# Side-chain preferences of a minibinder against a glucose-specific EIIA component

Target, the PTS system glucose-specific EIIA component from Pseudoalteromonas: MRVLKQDFYSVKHAALAIHAPFSGRVISQGDAMNPLVRNRLLGLGVELEISNYQLFAPFSGTLLSVNQGGLEFAFKSKQGLKLLVLVNLDEQSLPMTGFKQHLKVGDLVSAGQLVASFDFRKQHHSVFASILLLEPERLNKVLDKCYYQASRVTAANDILFKLTKRINHD

Starting design, a 65-residue minibinder: MMTFAQKFLKVFEGQEEMKKILKKALKKRLKVLKGSTVEELPGITAESKEIGIKAMEEVIKELES

Co-folded model of the target and the binder:
Amino acid sequence: MRVLKQDFYSVKHAALAIHAPFSGRVISQGDAMNPLVRNRLLGLGVELEISNYQLFAPFSGTLLSVNQGGLEFAFKSKQGLKLLVLVNLDEQSLPMTGFKQHLKVGDLVSAGQLVASFDFRKQHHSVFASILLLEPERLNKVLDKCYYQASRVTAANDILFKLTKRINHD
Amino acid sequence: MMTFAQKFLKVFEGQEEMKKILKKALKKRLKVLKGSTVEELPGITAESKEIGIKAMEEVIKELES
């Protein structure tokens, strides 16, 4: 998997569905302002212009990492897929306003489970999150392609990424 | 004054296991990016790719220090 595919609706049955961790407008990775994201340096993914105040678990698995200021979250699926969520900040990397962590590192999660809350009402500009698949190449033997939702998504309810199973043709 | 790499890694402060995961992921990703042509990376120019590679090398160097 070197790039994400856009034909999201052509996939009827995904081997792994990654639910949107935030609500918002989906921004192509190539349009990201952060050069580590734009150039796929951290992995394959999208950005979300966030329109809600809560973060939800993207799949069943474990909560691997949480930044104390709500700036970073990492999840590991039962299949071993790692997802990194980076919440954009001003240049000072200040803690997100009203950040509350509802789970702790190591906790088991279910898709759509509440993980954290924020108070973005005090922001004067849009808040963006980068939603990144770490080491997508590690799963190439089992998974074939990853399709992303290019439209607006609603957190927890909507699927952001669909990963297809590789058909074994030994 | 903090570099881009130092600012980025500050969000992982105190998260040593995650830093190890990140370093391993970044090294593999850097190899993939250097082995790819601009045509294989939609929305990326040769200049943008070069800037991104330099940024990633700086982050990896900081993680290895």
């Amino acid at each position: 998997m070197r790039v994400l595919k856009q034909d999201f609706y052509s996939v009827k049955h995904a081997a792994l569905a990654i639910h949107a961790p935030f609500s918002g407008r989906v921004i192509s990775q190539g349009d990201a302002m952060n050069p580590l994201v734009r150039n796929r340096l951290l992995g394959l993914g999208v950005e979300l212009e966030i329109s809600n105040y809560q973060l939800f678990a993207p799949f069943s698995g474990t909560l691997l990492s949480v930044n104390q200021g709500g700036l970073e979250f990492a999840f590991k699926s039962k299949q071993g897929l790692k997802l990194l969520v980076l919440v954009n900040l001003d240049e000072q990397s200040l803690p997100m306003t009203g950040f509350k962590q509802h789970l702790k590192v190591g906790d088991l999660v279910s898709a759509g489970q509440l993980v954290a809350s924020f108070d973005f009402r005090k922001q004067h500009h849009s808040v963006f999150a980068s939603i990144l698949l770490l080491e997508p190449e590690r799963l190439n033997k089992v998974l074939d392609k990853c399709y992303y939702q290019a439209s607006r998504v609603t957190a927890a309810n909507d699927i952001l990424f669909k990963l297809t199973k590789r058909i074994n043709h030994d | 004054m903090m570099t881009f790499a130092q600012k980025f890694l500050k969000v992982f402060e105190g998260q040593e296991e995650m830093k190890k995961i990140l370093k391993k992921a970044l090294k593999k990703r850097l190899k993939v990016l250097k082995g790819s042509t601009v045509e294989e990376l939609p929305g990326i120019t040769a200049e943008s790719k070069e800037i991104g590679i330099k940024a990633m090398e700086e982050v990896i160097k900081e993680l290895e220090s």

The target site combines a hydrophobic patch (P35, L36, L41, L42), neighbouring polar residues (R38, N39, R40), a strand surface bearing S65 and E72, and an acidic edge (E135, E137). The binder covers it with three helices and their connecting loops. All structures and binding changes are computed predictions, unconfirmed by measurement. Each variant is compared with the baseline, the best design so far, and all substitutions are in the binder.

## The hydrophobic patch and adjoining strands

L26→K replaces a helix 2 leucine that rests against target L42. With lysine in place, the binder is predicted to bind far worse. No reliable bound structure emerges, plausibly because a charge is costly to bury against leucine.

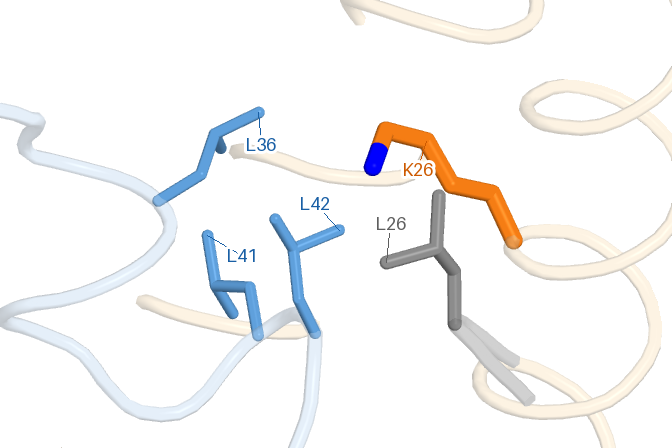
L26→K near target L36, L41 and L42, with the old side chain gray, the new one orange and target residues blue. Here and below, any dashes link polar atoms that lie close in one sampled model; the text goes by what most predictions agree on, which may be fewer bonds.

Q15→H alters the loop after helix 1, where glutamine hydrogen-bonds to target S65 and E72. The substitution severely undermines the modelled interaction. The complex cannot be placed with confidence; the rigid imidazole probably cannot reproduce the amide's reach and bonding geometry.

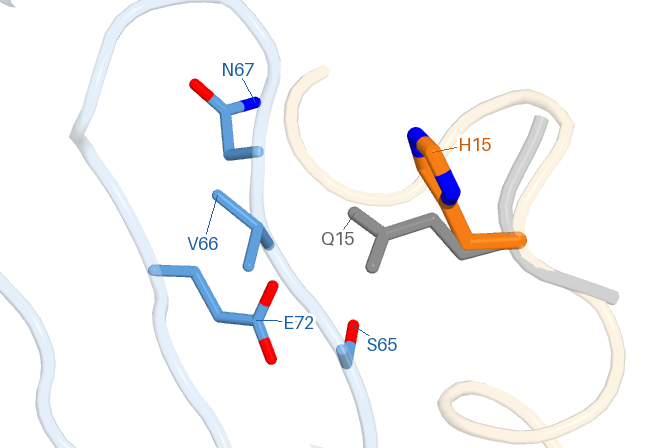
Q15→H, superimposed on the baseline pose, near target S65 and E72.

R29→N shortens a helix 2 residue that hydrogen-bonds to the target R40 backbone, contacts target L41, P136 and E137, and forms a salt bridge with the last. This variant is expected to bind far more tightly and becomes the baseline. N29 packs against target L41 and bonds to its backbone. Binder K28 takes over the salt bridge, L22 reaches target L134, and V32 leaves target E137. The short amide may let the helix seat more closely.

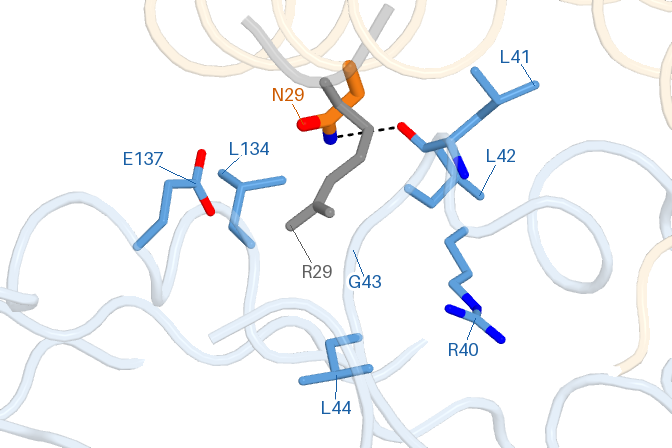
R29→N near target R40, L41 and E137.

N29→Q adds a methylene to the amide bonded to the target L41 backbone. This greatly weakens predicted affinity. Q29 still touches target L41 but bonds to the R40 backbone, as arginine does, and helix 2 loses packing against target L134 and E137. Both longer residues fare poorly, suggesting that length is decisive here.

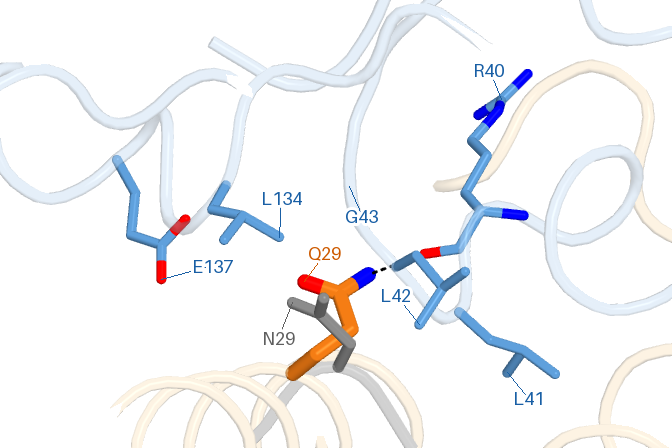
N29→Q near target R40, L41, L134 and E137.

## The polar borders

S48→Y replaces a helix 3 serine that hydrogen-bonds to target R38 and N39. In this model, tyrosine appears to leave the binder worse at binding. Y48 keeps the backbone bond to target N39 and leans on R38, which probably fails to repay the lost side-chain hydrogen bonds.

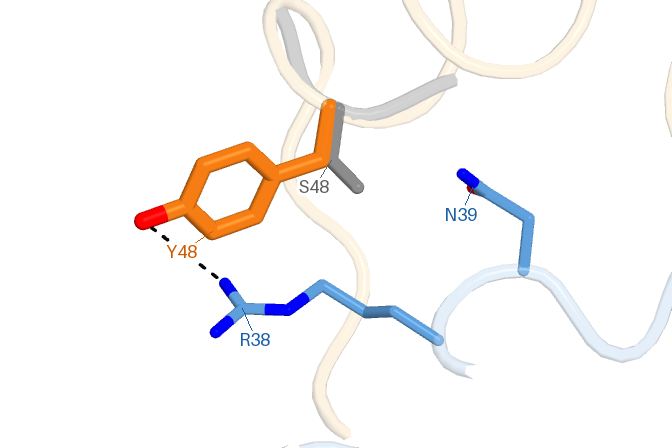
S48→Y near target R38 and N39.

A25→R enlarges a helix 2 residue lying against target L134 and E135. With arginine here, predicted binding is far worse. R25 keeps those contacts and adds a salt bridge to target E137, but binder F12, M18 and L22 lose contact with target L84, S65 and L134, respectively. Despite gains at target N34 and P35, the bulk seems to shift the binder off the strands.

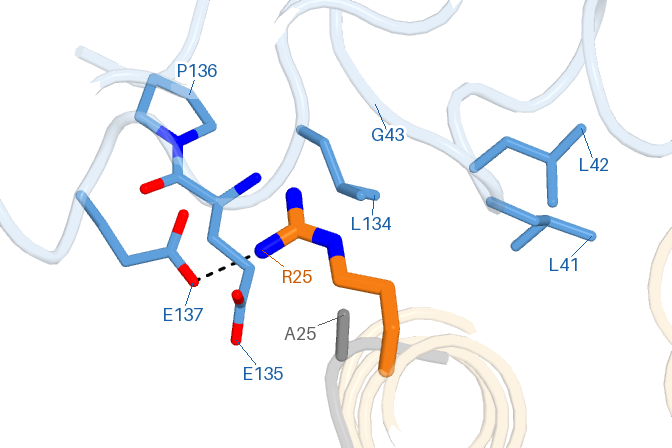
A25→R near target L134, E135 and E137.

## The strand surface

V11→P affects a helix 1 valine that touches target L71 and E72 and bonds through its backbone to target N67. Proline sharply undermines the computed interaction. No dependable pose is obtained; proline lacks a backbone NH and likely distorts the helix that presents these contacts.

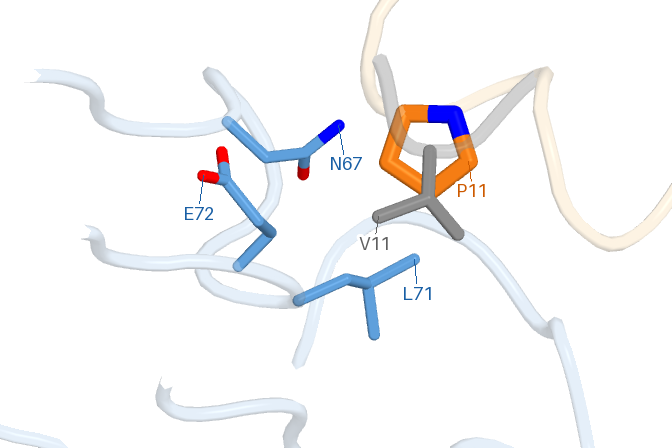
V11→P, superimposed on the baseline pose, near target N67, L71 and E72.

Q15→F removes the amide that, in this baseline, bonds to target S65, E72 and the V66 backbone. One would expect this variant to bind far more weakly. Its placement is uncertain, but phenylalanine cannot supply those bonds. Together with the histidine result, this suggests a need for a slender polar side chain.

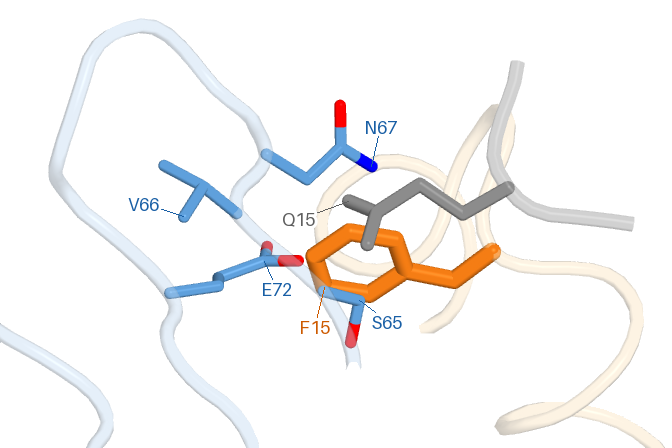
Q15→F near target S65, V66 and E72.

## Around target L41

M56→A trims a helix 3 methionine that contacts target L36 and L41. The substitution improves predicted affinity and joins N29 in the baseline. A56 retains target L41, while binder L26 gains target L41 and binder A55 gains target P35. Contacts from binder L22 and A25 to target L134, and from binder L33 to target N39, disappear. Less bulk plausibly lets the helices settle onto the hydrophobic patch.

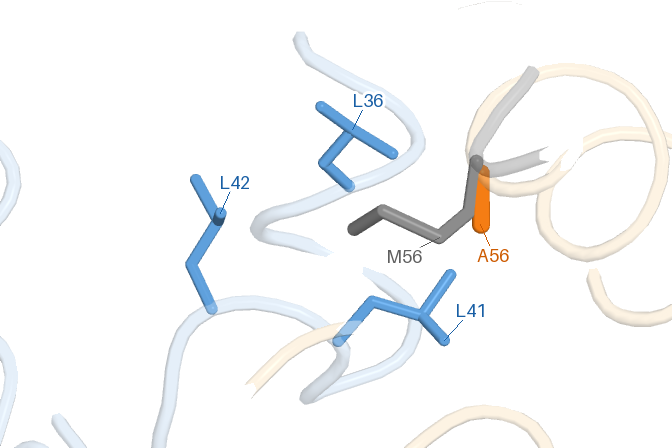
M56→A near target L36, L41 and L42.

L30→E puts an acid in place of a helix 2 leucine touching target L41. The modelled binder appears no better or worse at binding, and leucine stays. E30 only grazes target L41, so this contact seems peripheral.

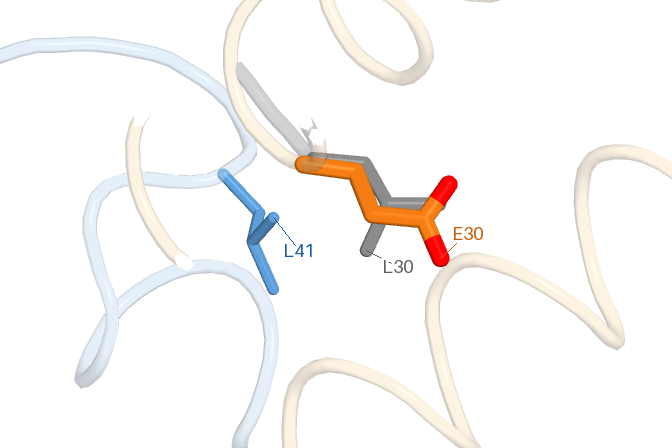
L30→E near target L41.

G52→V adds a side chain where helix 3 skims target P35, L36, N39 and L41. With valine present, the binder is predicted to bind worse. V52 packs against target P35, N39 and L41, and binder N29 gains a bond to the target R40 backbone. However, binder P42 loses its bond to target R40, and binder S48 loses bonds to target R38 and N39. Valine probably wedges these surfaces apart.

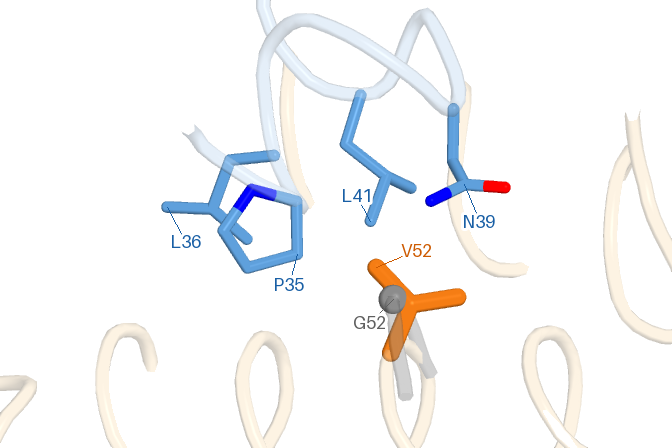
G52→V near target P35, L36, N39 and L41.

## Near target E137, N39 and P35

K28→H replaces the helix 2 lysine that forms a salt bridge with target E137. The predicted interaction is essentially undisturbed, and lysine is retained. H28 touches and hydrogen-bonds to the same glutamate, which may compensate for the lost ion pair.

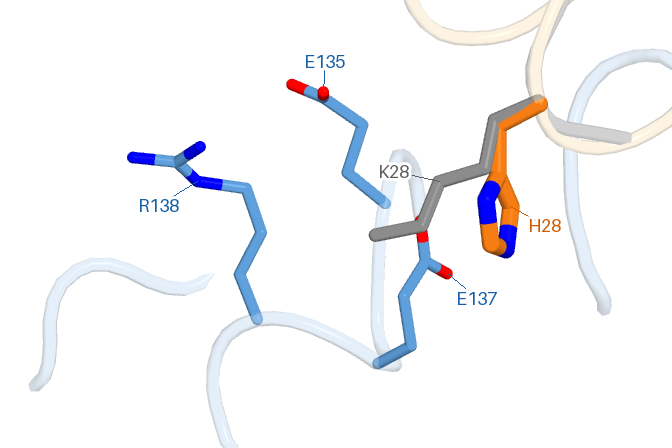
K28→H near target E135, E137 and R138.

K49→R exchanges a helix 3 lysine that only brushes target N39. One would expect this variant to bind about as tightly as the baseline, which is unchanged. Arginine makes equally marginal contact and preserves the charge, likely explaining the tolerance.

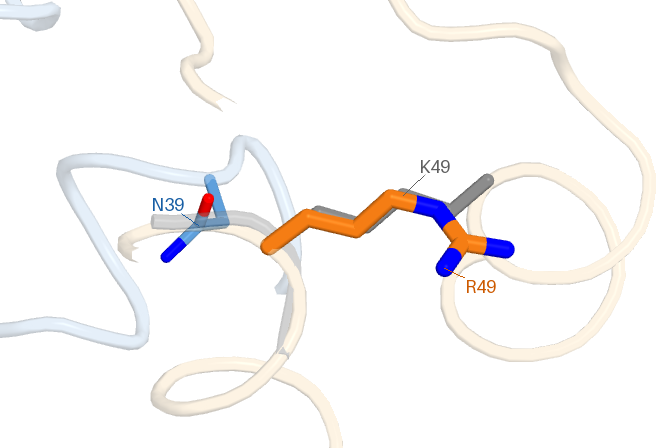
K49→R near target N39.

F4→Y adds a hydroxyl to a helix 1 ring resting on target P35 and L36. This leaves predicted affinity much as it is, and phenylalanine stays. Y4 keeps target L36 but exchanges P35 packing for a hydrogen bond to target N34, apparently an even trade.

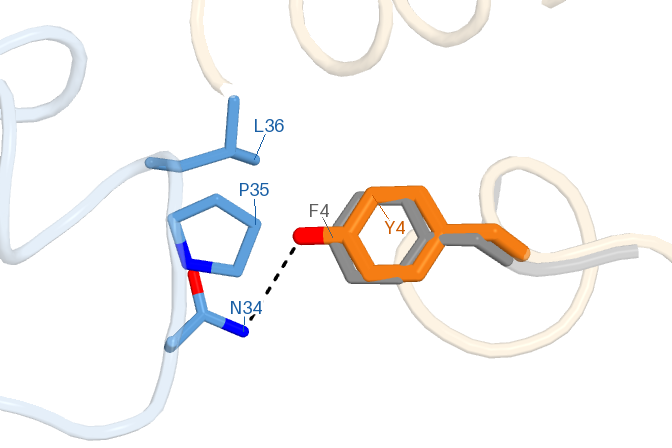
F4→Y near target N34, P35 and L36.

## Around target E72

V11→Y enlarges the valine that now contacts target L71, E72 and L89. In this model, binding appears neither better nor worse, and the baseline stands. Y11 keeps its backbone bond to target N67, packs against target E72 and L86, and bonds to the target V87 backbone. Binder K7 gains a salt bridge to target E91 while binder F8 loses target L89, so gains and losses may cancel.

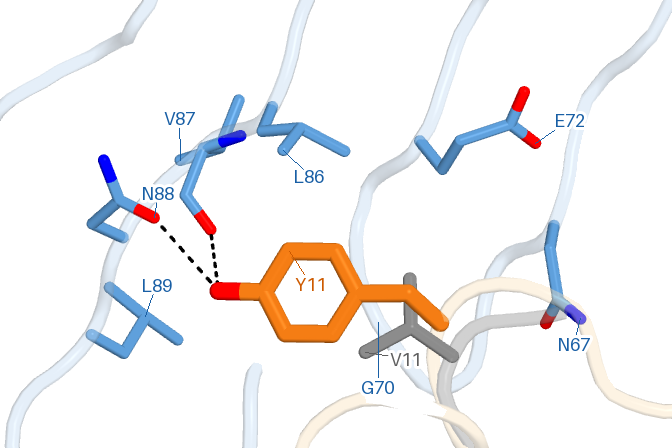
V11→Y near target N67, E72, L86 and V87.

V11→S places a small polar residue against the same target surface. With serine in place, predicted binding is about the same, and valine is kept. S11 retains only the backbone bond to target N67, though contacts appear elsewhere, including one from the binder K10 backbone to that asparagine. Alongside tyrosine and proline, this suggests that backbone geometry matters more here than side-chain size.

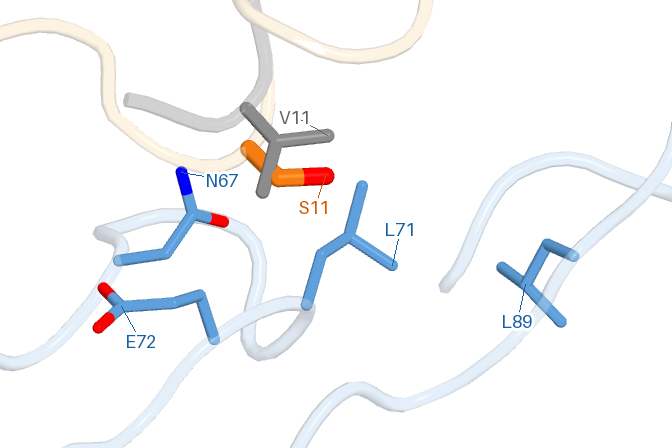
V11→S near target N67, L71, E72 and L89.

M18→I introduces branching where helix 2 meets target S65 and A74. The computed interaction is largely undisturbed, and methionine remains. Isoleucine covers the same residues, so either nonpolar shape seems adequate.

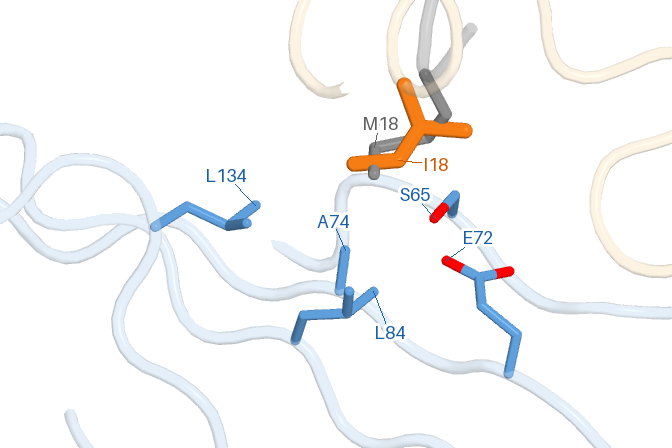
M18→I near target S65 and A74.

## The interface as a whole

The best design carries R29→N/M56→A and is predicted to bind far better than the start, with a confidently modelled interface.

Final sequence: MMTFAQKFLKVFEGQEEMKKILKKALKKNLKVLKGSTVEELPGITAESKEIGIKAAEEVIKELES

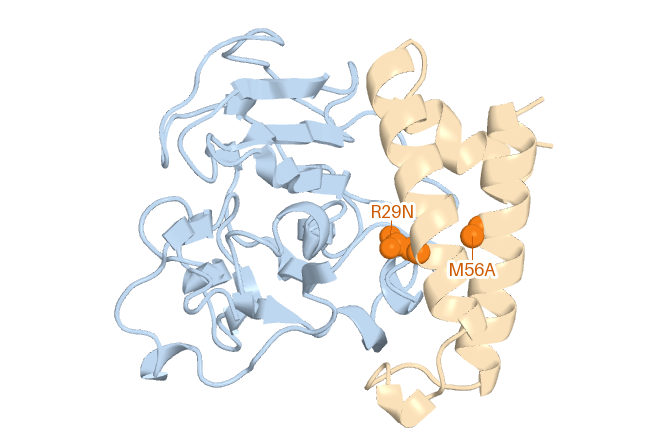
The final complex, with the target pale blue, the binder pale orange and the R29→N/M56→A side chains as orange spheres.

The predictions favor a close fit secured by precisely placed polar groups. On the binder, that means leucine at 26 against target L41 and L42, glutamine at 15 for target S65 and E72, asparagine at 29 for the target L41 backbone, and serine at 48 for target R38 and N39. Small residues are preferred at binder positions 25, 52 and 56. Binder F8 and F12 also supply packing, although no variant tests them.

Binder positions 4, 18, 28, 30 and 49 tolerate the substitutions tried without predicted gain, as does 11 apart from proline. The predictions disfavor that proline, lysine at 26, rings at 15 or 48, longer side chains at 29, and bulk at the small positions, even when it adds a salt bridge or extra packing.